The target is a putative low-complexity protein from Nostocales.

Target sequence: MVWEITAEELLERYADGERNFAGIKLAHYGLYGFRRSKYGRQLDLDGVVLRDINLRGAYLHEVYLIGADLTGADLGGICLQSCDLTGAIIRDANLFAANVTHSSFDKADLRGSHLDQMNAIFGHFWEVQMGTLDDAILIEADFRGAHIDNGMICRGMNLIWNTTMPNGTLFRGPQWGNGHDNR

Starting minibinder: MTSIYRNDGRIYDEDGNLLEEDLTEVEVPGRKIKRYRFTPRDKDSPPKPITLLQSQPIETPDSFLEDQIERLRKLADENGYDLSVTITEREAE

Structure prediction before any mutation:
Amino acid sequence: MVWEITAEELLERYADGERNFAGIKLAHYGLYGFRRSKYGRQLDLDGVVLRDINLRGAYLHEVYLIGADLTGADLGGICLQSCDLTGAIIRDANLFAANVTHSSFDKADLRGSHLDQMNAIFGHFWEVQMGTLDDAILIEADFRGAHIDNGMICRGMNLIWNTTMPNGTLFRGPQWGNGHDNR
Amino acid sequence: MTSIYRNDGRIYDEDGNLLEEDLTEVEVPGRKIKRYRFTPRDKDSPPKPITLLQSQPIETPDSFLEDQIERLRKLADENGYDLSVTITEREAE
Repeated sequence: MVWEITAEELLERYADGERNFAGIKLAHYGLYGFRRSKYGRQLDLDGVVLRDINLRGAYLHEVYLIGADLTGADLGGICLQSCDLTGAIIRDANLFAANVTHSSFDKADLRGSHLDQMNAIFGHFWEVQMGTLDDAILIEADFRGAHIDNGMICRGMNLIWNTTMPNGTLFRGPQWGNGHDNR
Repeated sequence: MTSIYRNDGRIYDEDGNLLEEDLTEVEVPGRKIKRYRFTPRDKDSPPKPITLLQSQPIETPDSFLEDQIERLRKLADENGYDLSVTITEREAE
């Protein structure tokens, strides 16, 4: 069964001390703020503080989380499709097996976080401060300016295919990460 | 040889047998498993086949899935692959 809650309910319960929201679906209705975009209305959670929240397996799509603080969060297996986490603080977080397709983590701080097995197809990671990254799907992901060297991306057993590397070059692939290639 | 990529929090061998269980302990009541198979179109030129297995909540709207599939089909076409996609549902373990 899917536990669907509004942003208002999530934030109220979090403020009351609740931390376990595993498996929820964040509703795109209610009174909490929305932004207009070229894709219609998107849920606006910019700047929210959700430290240590458990959102394992949750479903958040088309959500703005610019500058949000997710330090220590458990986001394992979360679906963050088409979300904007630009400048978010996501330190010491679990993102293992997260689905972040079409999402932006530009300038986000992911230090201490685990991004292994992540689905980052069409993800944007411009100037990101990275955590660990292994066994991830990086098809058409963009790491321009990311604070991780090309070698770590290539050695991480990641699927690299049309991936923009930290130095700005395009790695065409397809290649999985048993190869040491600093292109 | 087929390379298999997954985001279900488990590690499998090349034949799809589970090698390590619950590394992330991702607990979802039900999930949609998408299997993308990139098969080389030209049988006389041996580019390596690729399989992606992706897990996500069973409630994921079809419209979000269709955009990703369309873009990956374009990628496959540009690189000499046929792309087949199957979607199955699995109960939580």

Every structure and binding outcome here comes from prediction, and none has been measured.

Problem: How does the N79S mutant compare with the starting design in predicted affinity?

Solution: It outperforms the start and is carried forward. Asn79, in the binder's helix, only rests against target Trp161. The smaller serine keeps that contact and adds a hydrogen bond to the tryptophan, which probably explains the gain.

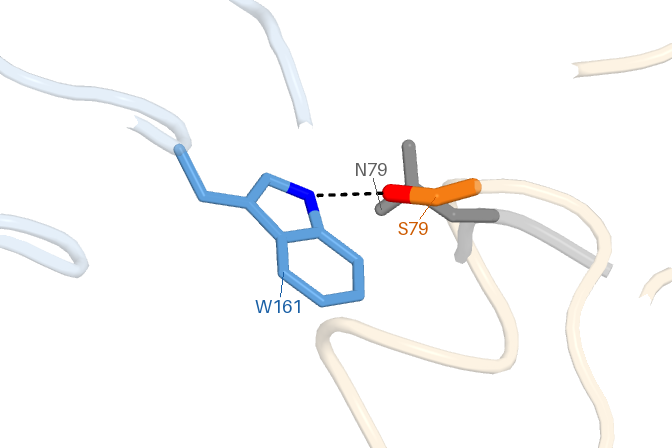
N79S beside target Trp161, with the old side chain gray, the new one orange and target residues blue. Throughout, dashed lines are the polar contacts of just the one model drawn; the text counts only contacts that most of the models share.

Problem: True or false: P40F/Q68I is predicted to bind less tightly than the best design so far.

Solution: False; it is predicted to bind more tightly, and both substitutions stay. In the binder's third strand, Pro40 has no lasting contact, whereas phenylalanine reaches target Trp161. In the helix, Gln68 only grazes the target, while isoleucine settles against target Thr101 and Phe122. Both add nonpolar packing, but they arrive together and the pose shifts, so neither can take sole credit.

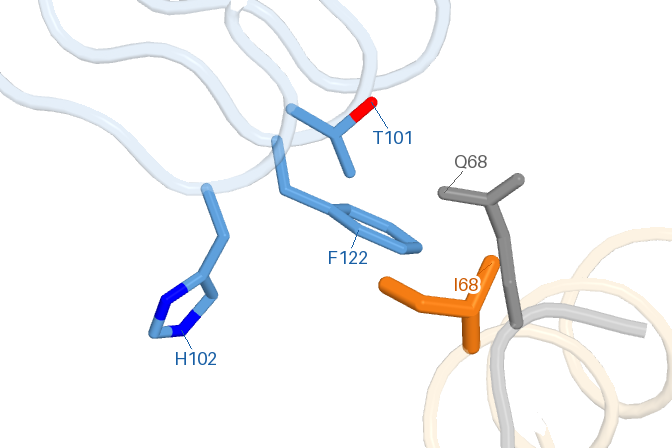
Q68I with target Thr101, His102 and Phe122.

Problem: Following E20Y, how does modelled binding compare with the best design so far?

Solution: It is comparable, and the substitution is not kept. Glu20, in the binder's second strand, has no regular partner. In a shifted pose, tyrosine lies against target Ile137, Leu159 and Trp176 and hydrogen-bonds to the backbone of target Met157. The contacts do not explain why this brings no gain.

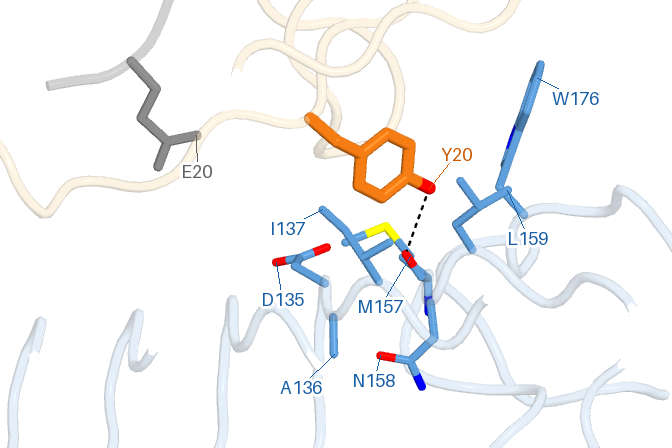
E20Y near target Ile137, Met157, Leu159 and Trp176, with the old binder laid onto the new pose.

Problem: Which direction does predicted binding move with T86E?

Solution: It stays about flat, so Thr86 remains. Neither threonine nor glutamate at this position in the binder's fifth strand holds a contact with the target, which likely makes the added charge unimportant.

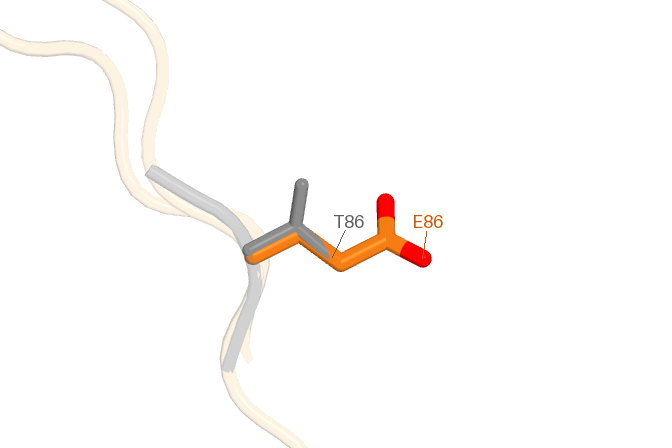
T86E, with no target residue near enough to draw.

Problem: Is E59Q/P61G/L72A predicted to be affinity-enhancing, affinity-reducing or neutral?

Solution: Strongly affinity-reducing, and the mutant is dropped. In a binder loop, Glu59 lies against target Trp3, while glutamine only brushes target Lys25. Glycine gives up the contact of Pro61 with target His61. In the helix, alanine loses the packing of Leu72 on target Phe122 and Ile139. Stripping away nonpolar side chains is a plausible cause, though the blame cannot be divided.

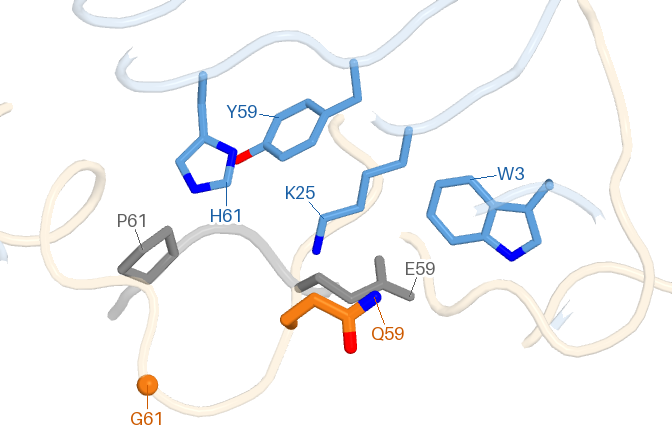
E59Q and P61G with target Trp3, Lys25, Tyr59 and His61.

Problem: How does L72S compare with the best design so far in predicted affinity?

Solution: It falls far short, so leucine stays. Small, polar serine hardly reaches target Phe122 and loses target Ile139. The pose shifts, and binder Phe64 and Ile68 both leave target Thr101. Leu72 appears to seat the helix on this hydrophobic patch.

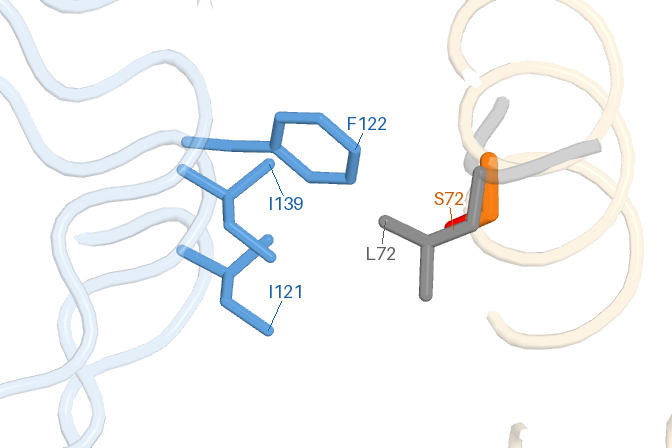
L72S with target Ile121, Phe122 and Ile139.

Problem: True or false: D8K is predicted to bind less tightly than the best design so far.

Solution: False; predicted binding is roughly equal, and Asp8 is retained. In the binder's first strand, aspartate just grazes target Ala97. Lysine forms salt bridges with target Asp116 and Asp134, and its backbone hydrogen-bonds to target Gln117. The charges match, but pairing them may barely repay the cost of displacing water.

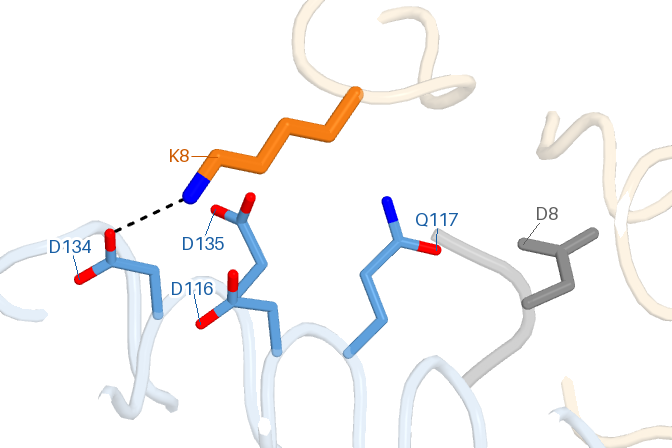
D8K with target Asp116, Gln117, Asp134 and Asp135, with the old binder laid onto the new pose.

Problem: Following I11F, how does modelled binding compare with the best design so far?

Solution: It is much the same, so Ile11 stays. This residue in the binder's first strand only skims target Gln117, and phenylalanine finds no lasting partner. A larger ring seems to offer little with nothing to lie against.

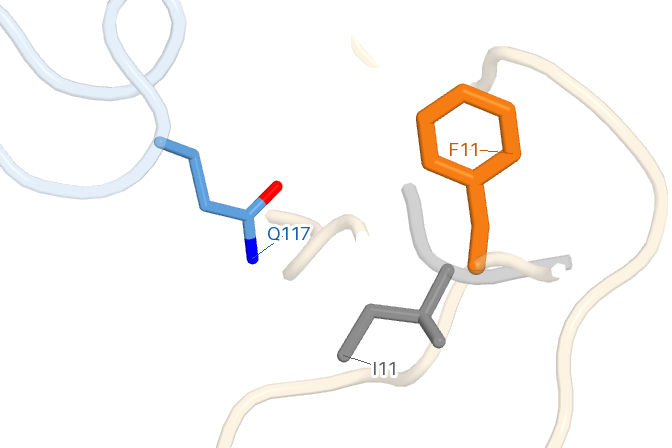
I11F near target Gln117.

Problem: Which direction does predicted binding move with D22R/R35E/Q54L?

Solution: Upward, and all three substitutions are carried forward. In the binder's second strand, Arg22 reaches target Phe96, where aspartate had no contact. In the fourth, Leu54 rests on target Asn119, which glutamine only brushed. Position 35, in the third strand, stays clear of the target either way. Arginine's length and flat charged tip suit an aromatic neighbour, but no substitution is tested alone.

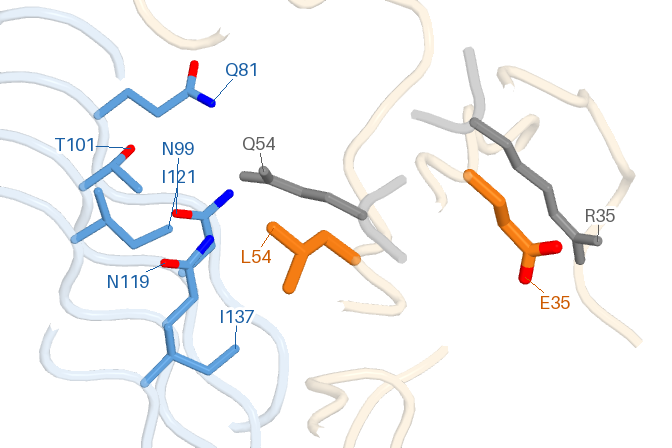
Q54L and R35E, with target residues including Asn99, Thr101 and Asn119.

Problem: Is L72H predicted to be affinity-enhancing, affinity-reducing or neutral?

Solution: Strongly affinity-reducing, and it is discarded. Histidine keeps the helix touching target Phe122 but trades target Ile139 for Ile121. Elsewhere, binder Tyr5 and Arg10 lose hydrogen bonds to the target. Taken with the serine result, this suggests that position 72 needs leucine's nonpolar character as well as its bulk.

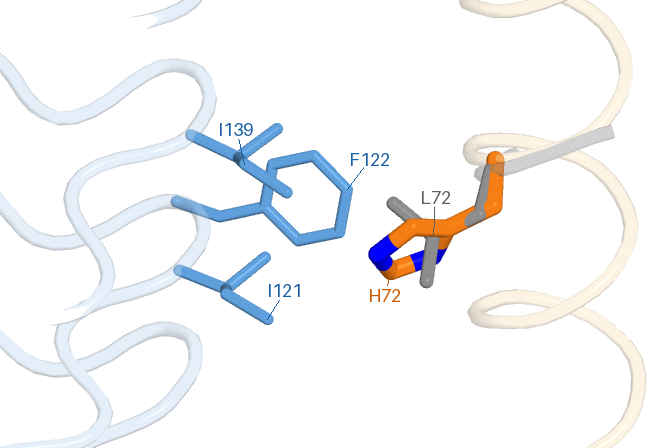
L72H with target Ile121, Phe122 and Ile139.

Problem: How does R22T/E25Y/F64L compare with the best design so far in predicted affinity?

Solution: It falls short and is not kept. The shorter Thr22 hardly reaches target Phe96, and Tyr25, in the same binder strand, loses glutamate's faint contacts. In the helix, Leu64 keeps target Gln81 but loses the contact phenylalanine makes with target His102. Backbone hydrogen bonds to target Gln117 also vanish. Any of these losses could contribute.

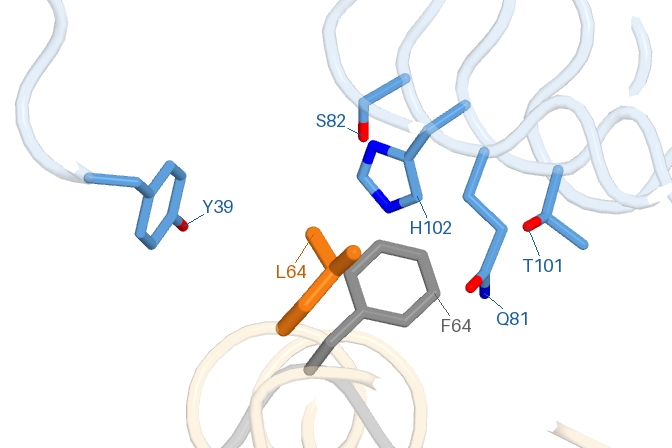
F64L with target residues including Gln81, Thr101 and His102.

Problem: True or false: E25R/L75Y is predicted to bind less tightly than the best design so far.

Solution: True, by a wide predicted margin, so both substitutions are dropped. Binder Arg25 makes no lasting contact. In the helix, Leu75 sits against target Trp161 and Asn162, whereas tyrosine lies against target Phe122 and Glu140 in a shifted pose. The larger ring may not fit beside the tryptophan, though its effect is not isolated.

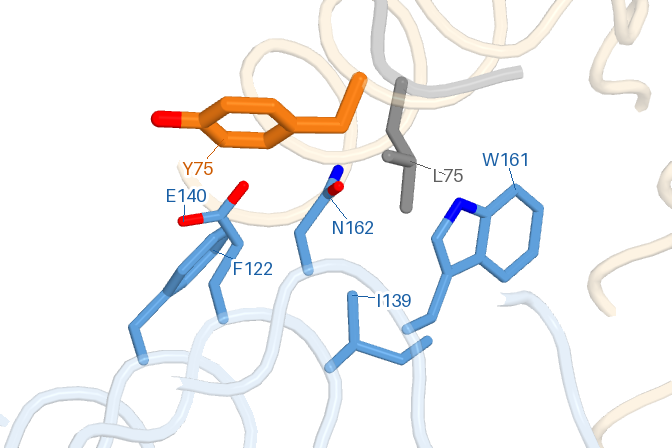
L75Y with target Phe122, Ile139, Glu140, Trp161 and Asn162.

Problem: Following E20Y, now added on top of D22R/R35E/Q54L, how does modelled binding compare with the best design so far?

Solution: It is better, and Tyr20 is carried forward. Where glutamate had no partner, tyrosine hydrogen-bonds to target Asp135 and lies against target Met157 and Trp176, a good use of a ring with a polar tip. The pose shifts, bringing binder Arg22 onto target Gln117 and Ile11 onto target Trp176. Since E20Y was neutral earlier, its value seems to depend on the surrounding sequence.

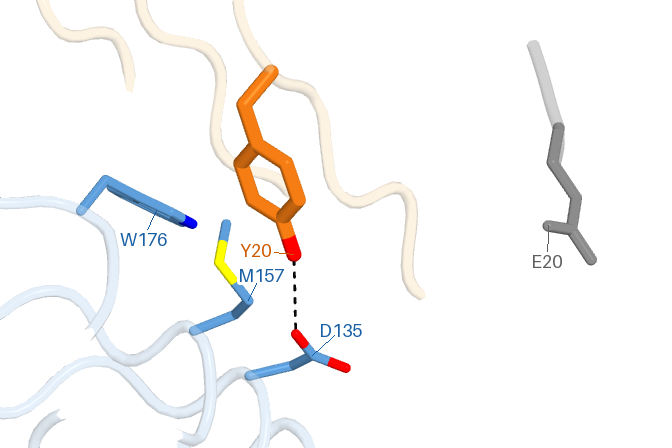
E20Y with target Asp135, Met157 and Trp176, with the old binder laid onto the new pose.

Problem: Which direction does predicted binding move with E14W/R31N/S79L?

Solution: Sharply downward, and the mutant is set aside. Binder loop position 14 has no lasting contact either way. In another loop, Arg31 touches target Val2 and hydrogen-bonds to the backbone of target Gly23 and Gly57, all of which the shorter asparagine loses. Leu79 still touches target Trp161 but lacks serine's hydrogen bond. The lost polar contacts are the likeliest cause.

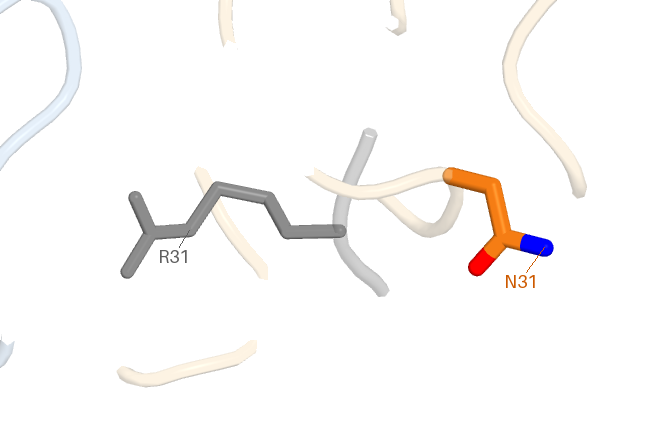
R31N, with the old binder laid onto the new pose and no target residue near enough to draw.

Problem: Is V26T/S79F predicted to be affinity-enhancing, affinity-reducing or neutral?

Solution: Affinity-reducing, so neither substitution stays. In the binder's second strand, Val26 rests on target Gly77, Phe96 and Ala97, and the more polar threonine trades Ala97 for Gly76. Phe79 spreads over target Trp161, Asn162, Arg172 and Pro174 but gives up the hydrogen bond, and the pose shifts. The broader contact does not appear to offset these changes.

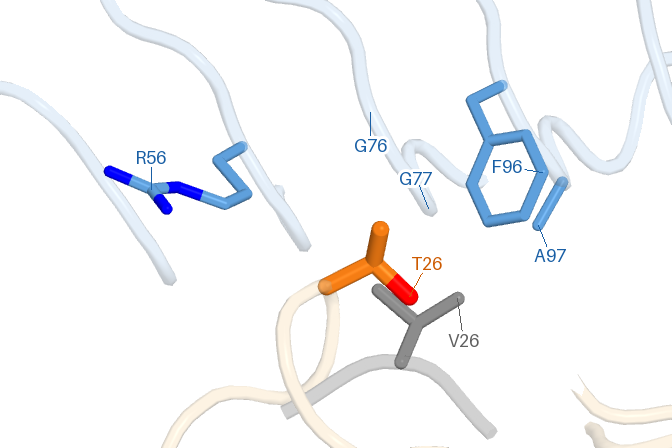
V26T with target Arg56, Gly76, Gly77, Phe96 and Ala97.

Problem: How does E59L compare with the best design so far in predicted affinity?

Solution: It falls far short, and Glu59 stays. Leucine keeps the binder loop against target Lys25 and Tyr59, preserves the backbone hydrogen bond to Tyr59 and even adds target Val2. However, the pose shifts and binder Tyr20 leaves target Met157 and Trp176. The local contacts do not explain the drop, although a negative charge near Lys25 may matter.

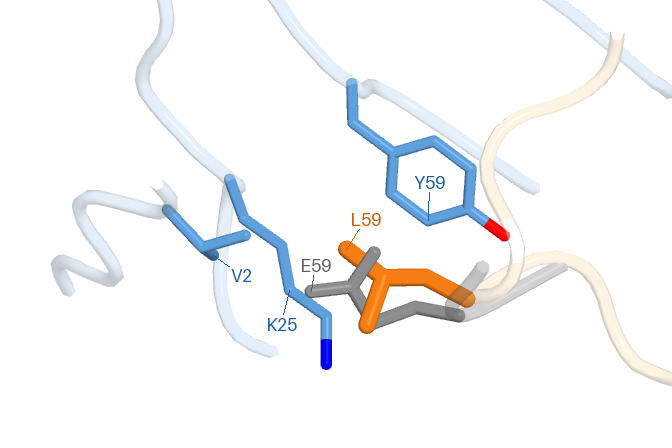
E59L with target Val2, Lys25 and Tyr59.

The best design overall carries E20Y/D22R/R35E/P40F/Q54L/Q68I/N79S. It is predicted to bind far better than the start, with a confidently modelled interface.

Final sequence: MTSIYRNDGRIYDEDGNLLYERLTEVEVPGRKIKEYRFTFRDKDSPPKPITLLLSQPIETPDSFLEDIIERLRKLADESGYDLSVTITEREAE

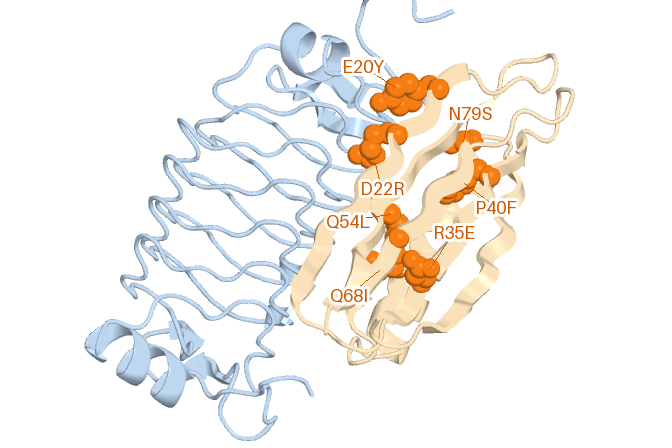
The final complex, with the target pale blue, the binder pale orange and side chains that differ from the start as orange spheres.

The predictions favor a binder helix that lays nonpolar side chains along the target: Phe64 by target His61 and His102, Ile68 on target Thr101 and Phe122, and above all Leu72 on Phe122. Around target Trp161, they favor binder Phe40, Leu75 and Tyr81, with a small hydrogen-bonding serine at 79.

Along the binder's second strand, they favor Tyr20 by target Asp135 and Trp176, the long Arg22 by target Gln117 and Asp135, and nonpolar Val26 on target Phe96. In the loops, they favor Arg31 reaching the target's backbone and Glu59 beside target Lys25. Support for positions 22, 26, 31, 40, 64, 68 and 75 comes from combined substitutions, so it is less certain.

The predictions argue against small or polar residues at 72, against leucine at 59 and, more tentatively, against extra bulk at 75 or 79. The changes tried at 8, 11 and 86 bring no predicted gain, even when they add salt bridges.